The target is a PspA-associated domain-containing protein from Streptomycetaceae.

Target sequence, possibly a single domain: MIMRILGEGQYEVDDVHVGRLGELDAALRSAAASGNDEECVVGLRALLDAVRDLGTPLPDDAPTPQDVMLPDEGTSRRHVREMQELLADEGVIPGR

Starting nanobody binder, numbered sequentially: EVQLVESGGGVVQPGRSLRLSCAASGFTISDYAMHWVRQAPGKGLEWIGNINSGGSTNYNPSLKSLVTISRDDSTNTLYLQMNSLRAEDTAIYYCARVGRKGGRSSGPLYGKASWGKGTLVTVSS

Predicted structure:
Amino acid sequence: MIMRILGEGQYEVDDVHVGRLGELDAALRSAAASGNDEECVVGLRALLDAVRDLGTPLPDDAPTPQDVMLPDEGTSRRHVREMQELLADEGVIPGR
Amino acid sequence: EVQLVESGGGVVQPGRSLRLSCAASGFTISDYAMHWVRQAPGKGLEWIGNINSGGSTNYNPSLKSLVTISRDDSTNTLYLQMNSLRAEDTAIYYCARVGRKGGRSSGPLYGKASWGKGTLVTVSS
Repeated sequence: MIMRILGEGQYEVDDVHVGRLGELDAALRSAAASGNDEECVVGLRALLDAVRDLGTPLPDDAPTPQDVMLPDEGTSRRHVREMQELLADEGVIPGR
Repeated sequence: EVQLVESGGGVVQPGRSLRLSCAASGFTISDYAMHWVRQAPGKGLEWIGNINSGGSTNYNPSLKSLVTISRDDSTNTLYLQMNSLRAEDTAIYYCARVGRKGGRSSGPLYGKASWGKGTLVTVSS
């Protein structure tokens, strides 16, 4: 799975880690559904940290087809309500 | 099979204007939020702006006065008009479909994405 964090770069995440990311995505969806702005921002940060920790950085020279595009922490705070609407139904991890 | 093909890039002189096109197939662009992003040499992706299914537009505040996004539903084509180009606008420009049918966004793209291979714009004297 290839994931990009806007303003940062792209990561290849081994399929063995998809379950862990799916758990964080489910928590983020729950926070978004509750309408709690801070829980949503904290949940997104946890997901981004997991992508950074579990993923292998890819060269940023040319775009690779991306499965998922993620905002950075600063962007998520500026757009928290829009993010809540999108995430409440579907999350960000494909196949959930 | 969703496909996005950017065109209209090339070498332009500083101060000039350029319009990029993004021909879409496999879906109807008016049903989705459509975005433009760019990547300058050695930099990360920078969000330029979008046009939502209802036609509303949102722009990166740092670029808002220089760019205009539009679409032609009859040709299924997305456009990016760029004015007063500078050397720092040199980049590969991409169009992207992000999110679900009928989804809205007022900010940077996130979620599932389909995007093209890009078109190179070089601003050089």

All structures and outcomes here are computed predictions, not experimental measurements.

The first candidate swaps Gly111 to Asn in the binder's CDR3 loop, and the predicted interaction with the target weakens. In the parent sequence, the best design so far, Gly111 makes a backbone-to-backbone hydrogen bond with the target's Met69. The variant cannot be placed reliably, perhaps because so close an approach leaves little room for a side chain.

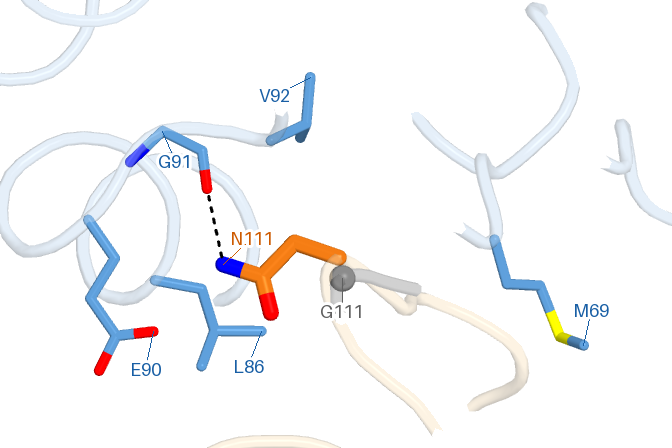
Gly111 to Asn near target Met69 and Val92, with the old residue gray, the new one orange and target residues blue. In every panel, a dashed line is a polar contact in that particular model; some don't hold up in repeat predictions, and the text doesn't count them.

Compared with the parent sequence, the binder carrying Pro108 to Ser shows a loss of predicted affinity. This CDR3 proline rests against the target's Thr75 and His79, whereas serine yields no dependable pose. A small polar residue may give up both nonpolar contact and loop rigidity.

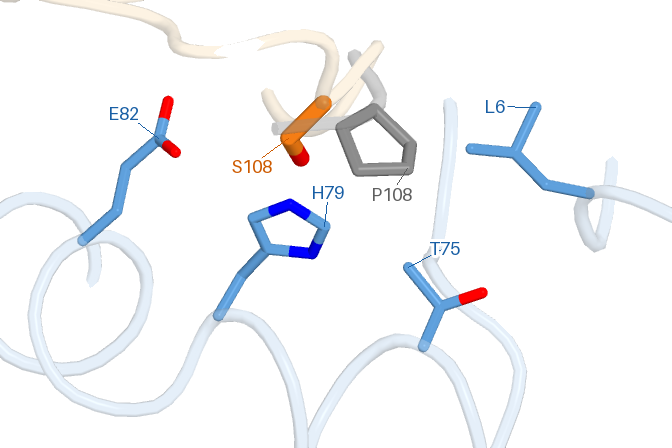
Pro108 to Ser, with target Thr75 and His79.

Swapping Ser106 to Lys and Gly111 to Ile, both in CDR3, loosens the binder's modelled hold. Ser106 hydrogen-bonds to the target's Glu82 through its backbone and side chain. Lysine could in principle pair with that acid, but no convincing complex emerges, and either swap could be responsible.

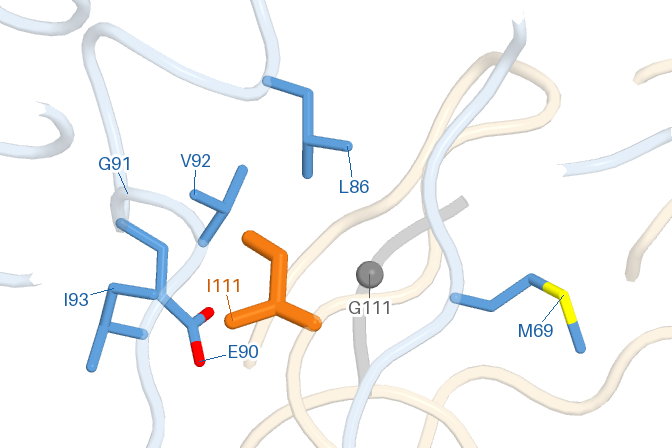
Gly111 to Ile, with target Met69, Leu86 and Val92.

In the Leu109 to Phe variant, the predicted interaction is weakened. This CDR3 leucine lies against the target's Leu6 and Met69, and with phenylalanine the binder's placement becomes uncertain. Both side chains are hydrophobic, so shape may be what matters here.

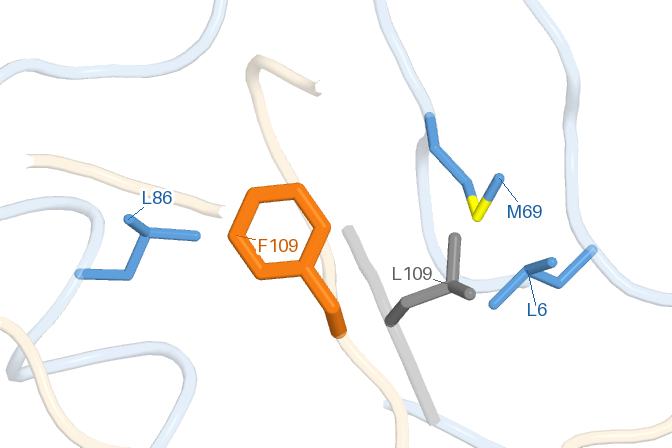
Leu109 to Phe, with target Leu6, Met69 and Leu86.

Relative to the parent sequence, the candidate with Arg100 to Leu in CDR3 loses predicted affinity. Arginine lies against the target's Glu90, where a positive charge is plausibly useful. Leucine offers an acidic surface no such attraction, and no reliable pose is found.

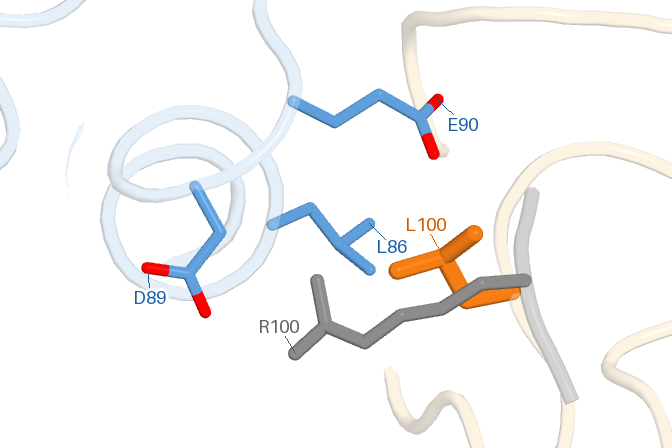
Arg100 to Leu, with target Asp89 and Glu90.

The next swap is Gly111 to Leu, and the computed hold is looser. The parent's backbone bond to target Met69 gives way to an unresolved arrangement. Since polar asparagine and nonpolar leucine fare alike, glycine's small size or backbone freedom probably counts for more than polarity.

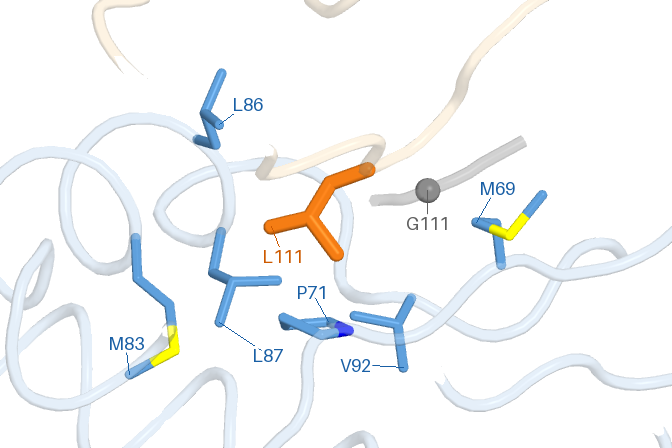
Gly111 to Leu, with target Met69, Met83 and Leu86.

With Gly107 to His in CDR3, the modelled interaction weakens. Gly107 only grazes the target's His79 and Glu82, and the variant has no trustworthy pose, so contacts do not explain the loss. The loop may need a conformation that glycine adopts more easily.

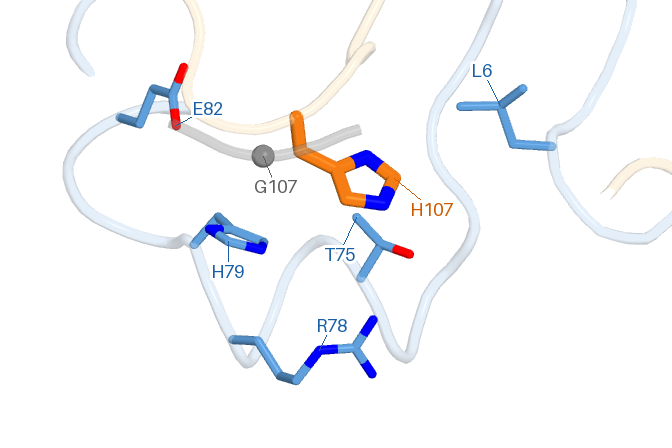
Gly107 to His, with target His79 and Glu82.

Against the parent sequence, the binder carrying Tyr110 to Asp shows lower predicted affinity. This CDR3 ring nestles among the target's Leu70, Pro71, Met83 and Leu86, while the variant finds no settled position. Aspartate would remove the ring and bring a charge into nonpolar surroundings, both likely to be costly.

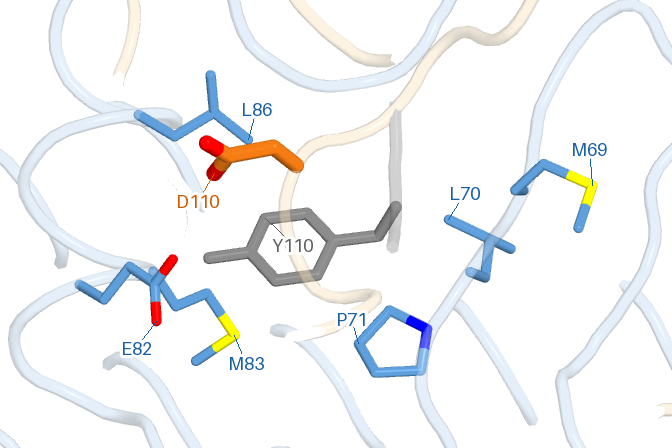
Tyr110 to Asp laid onto the parent's pose, with target Leu70, Pro71, Met83 and Leu86.

Pairing Ser106 to His with Gly111 to Tyr makes the expected hold looser. The original residues hydrogen-bond to target Glu82 and Met69 respectively, and their replacements cannot be positioned with confidence. The single swaps at 111 suggest that losing glycine could be enough, leaving histidine's effect unknown.

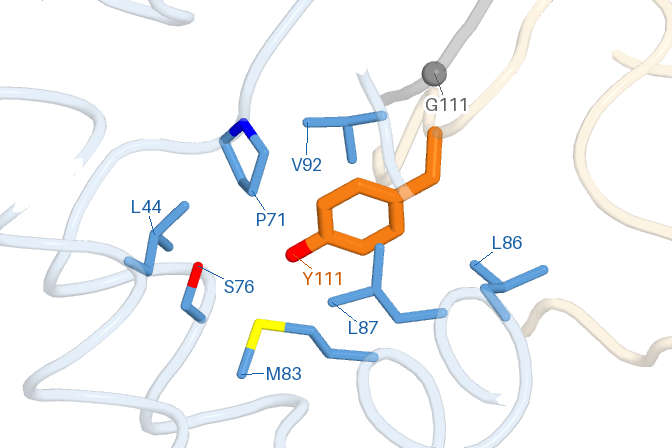
Gly111 to Tyr, with target Met83, Leu86 and Leu87.

In the Ala113 to Tyr candidate, the computed interaction is weaker. This CDR3 alanine just brushes the target's Gln66, Asp67 and Met69. Light contact need not mean spare room: tyrosine gives no credible pose, possibly because its ring crowds that stretch of the target.

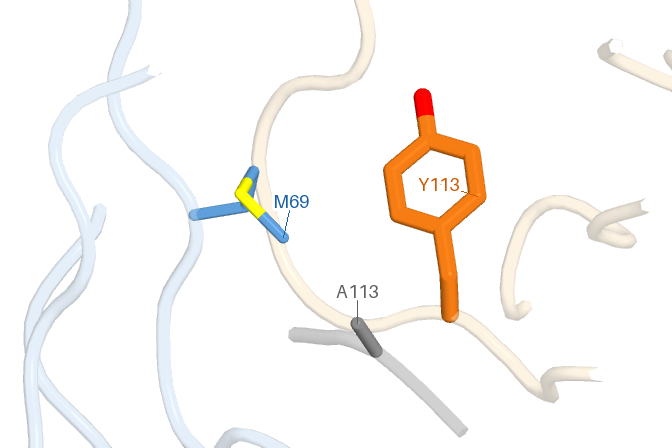
Ala113 to Tyr, with target Met69.

Compared with the parent sequence, still the starting design, the binder carrying Pro108 to Ile and Tyr110 to Phe gains predicted affinity. Ile108 leans on the target's Glu82, where proline met Thr75 and His79. Phe110 keeps tyrosine's contacts with target Leu70, Pro71, Met83 and Leu86 and adds Leu87 and Val92. Elsewhere, binder Val98 now meets target Met69, while framework Tyr94 leaves target Pro63.

Shedding the hydroxyl may let the ring settle more fully into a hydrophobic pocket, although neither swap is tested alone. Both are carried forward as the new parent sequence.

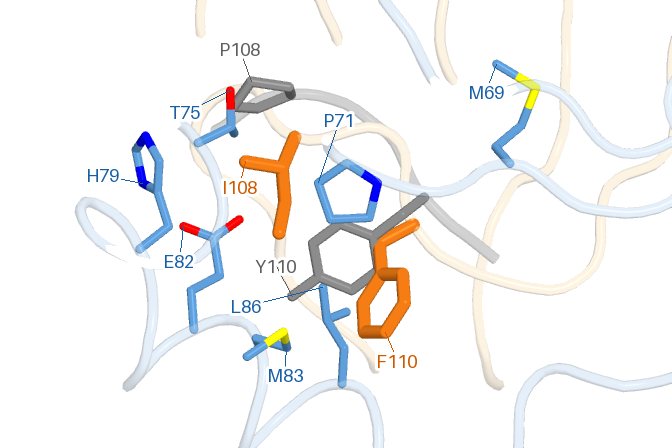
Pro108 to Ile and Tyr110 to Phe, with target Pro71, His79, Glu82, Met83 and Leu86.

Swapping Lys112 to Phe in CDR3 leaves the modelled hold about the same. Lysine forms a salt bridge with the target's Glu90 and touches its Val92, whereas phenylalanine rests on its Val68 and Pro94. Binder Tyr94 and Trp115 gain contact with target Pro63, and Trp115 trades a hydrogen bond to target Gln66 for one to Pro65. Meanwhile, binder Val98 loses target Met69, and binder Arg100 loses a hydrogen bond to the target's Glu85 backbone. Gains and losses seem to cancel, and lysine stays.

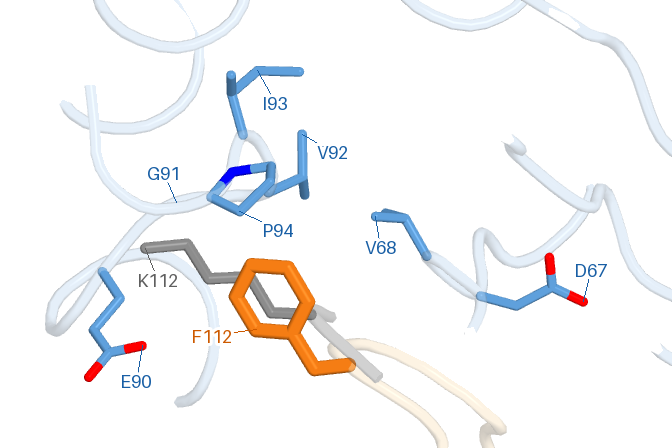
Lys112 to Phe, with target Val68, Glu90, Val92 and Pro94.

When Leu109 to Phe is tried in this parent, the predicted interaction is greatly weakened. Leucine's fit against target Leu6 and Met69 again gives way to an uncertain pose. A loss in both backgrounds suggests that this patch suits a branched side chain better than a broad, rigid ring.

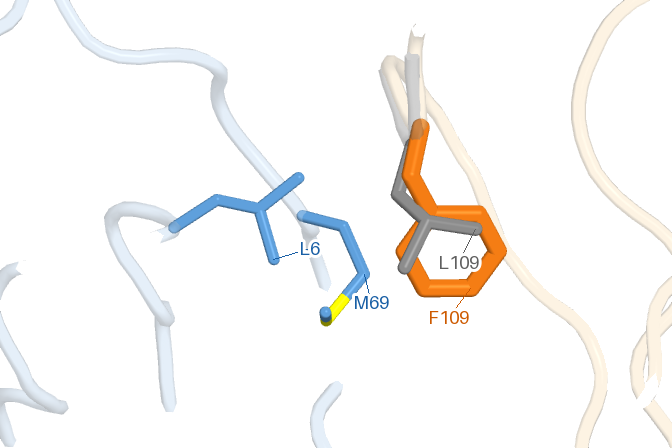
Leu109 to Phe, with target Leu6 and Met69.

Next to the parent sequence, the candidate with Phe110 to Trp shows a loss of computed affinity. The larger ring reaches the target's Leu44 and keeps most pocket contacts, but gives up its Leu70. Although framework Leu45 gains target Leu6, binder Lys112 loses target Glu90 and Val92, and binder Arg100 loses its bond to target Glu85. Tryptophan may fit only by displacing other parts of the loop.

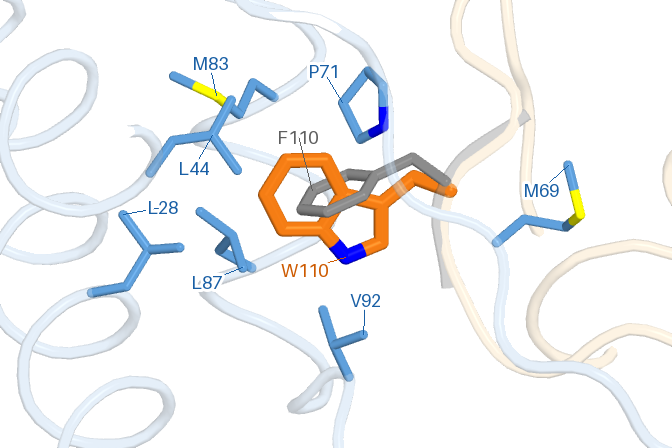
Phe110 to Trp, with target Leu44, Met83, Leu87 and Val92.

The CDR3 swaps Arg104 to Tyr and Ala113 to Leu together loosen the predicted hold. Arg104 only skims target Glu82 and Leu86, and tyrosine skims Glu82 alone. Leu113 touches target Met69 but lacks alanine's backbone hydrogen bond with target Asp67. Binder Val98, Arg100 and Lys112 also lose contacts with target Met69, Glu85 and Val92 respectively. Bulk at 113 may pry the backbones apart, though the swap at 104 could contribute.

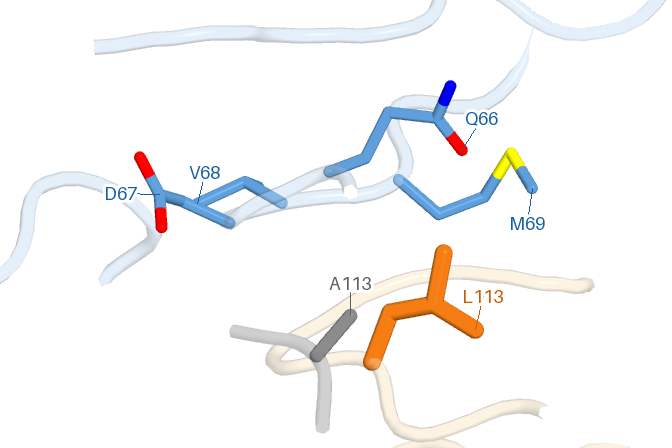
Ala113 to Leu, with target Asp67 and Met69.

In the Ala113 to Lys variant, the modelled interaction is much weaker. A positive charge might seem suited to the target's Asp67, but alanine bonds to that residue's backbone, not its acidic group. Lysine yields no reliable complex, consistent with limited space here.

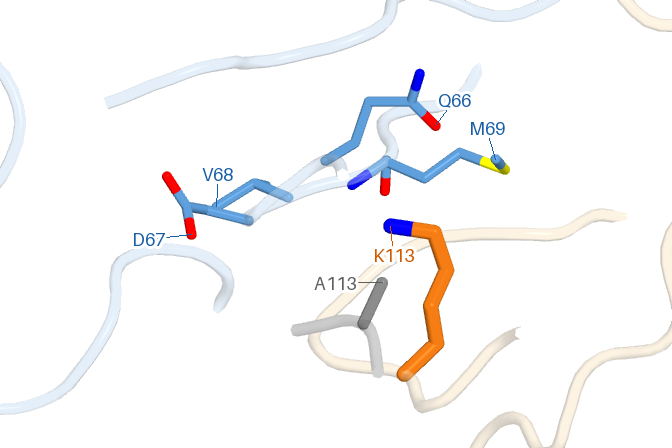
Ala113 to Lys, with target Gln66, Asp67 and Met69.

In comparison to the parent sequence, the binder carrying Ala113 to Ser shows a large gain in predicted affinity. Serine preserves the backbone bond with target Asp67, and its hydroxyl adds a hydrogen bond to the backbone of target Gln66. It appears small enough to fit where tyrosine, leucine and lysine may not, while satisfying a nearby polar group. The swap joins the parent sequence.

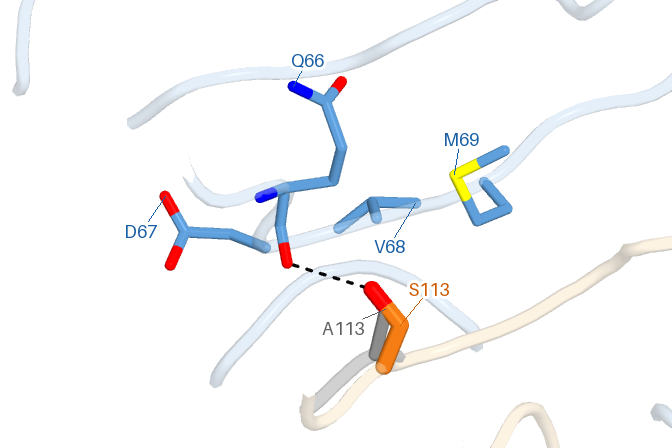
Ala113 to Ser, with target Gln66, Asp67 and Met69.

Combining Arg100 to Leu with Phe110 to Asn makes the computed hold far looser. In the parent, Arg100 hydrogen-bonds to the target's Glu85 backbone, forms a salt bridge with its Asp89 and lies against its Glu90, while Phe110 fills the hydrophobic pocket. The variant has no dependable pose, plausibly because it puts a nonpolar residue by the acids and a polar one in the pocket. Neither swap is kept.

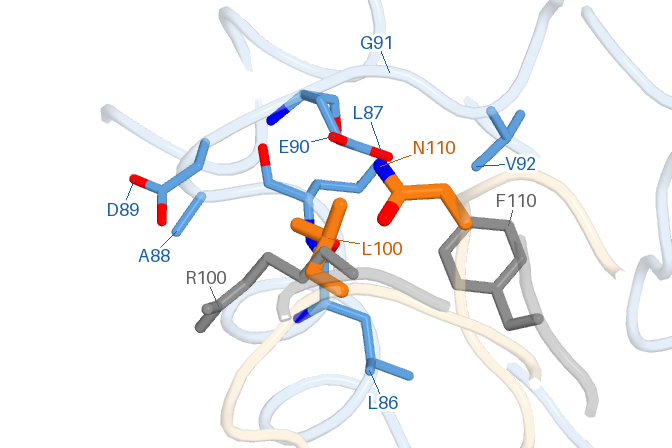
Arg100 to Leu and Phe110 to Asn laid onto the parent's pose, with target Leu86, Leu87, Asp89, Glu90 and Val92.

The best design overall carries Pro108 to Ile, Tyr110 to Phe and Ala113 to Ser. It is predicted to bind far better than the start, with moderate confidence in the modelled interface.

Final sequence: EVQLVESGGGVVQPGRSLRLSCAASGFTISDYAMHWVRQAPGKGLEWIGNINSGGSTNYNPSLKSLVTISRDDSTNTLYLQMNSLRAEDTAIYYCARVGRKGGRSSGILFGKSSWGKGTLVTVSS

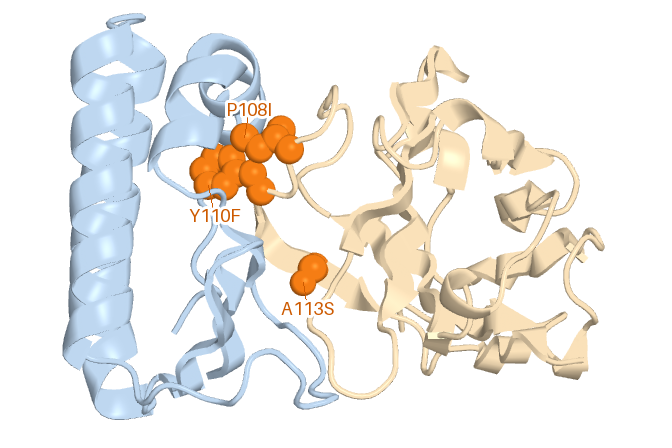
The final complex, with the target pale blue, the binder pale orange and the changed side chains Ile108, Phe110 and Ser113 as orange spheres.

The predictions favor a binder whose CDR3 presents a closely fitted hydrophobic center. Phe110 occupies the pocket formed by target Leu70, Pro71, Met83, Leu86, Leu87 and Val92, and Leu109 covers target Leu6 and Met69. Ile108, favored together with Phe110, lies against target Pro71, His79 and Glu82 in the final model.

Beside this center, they favor small residues that let the backbones pair: Gly111 opposite target Met69, and Ser113 opposite target Gln66 and Asp67. Polar residues meet the target's acids, with binder Ser106 at Glu82, Arg100 at Asp89 and Lys112 at Glu90, although phenylalanine does about as well at 112. Framework Gln39, Leu45 and Trp115 add supporting contacts.

The predictions argue against replacing the glycine at 111, and against histidine at 107, serine at 108, phenylalanine at 109 or bulk at 113. They also favor keeping the positive charge at 100, and avoiding a small polar residue or an oversized ring at 110.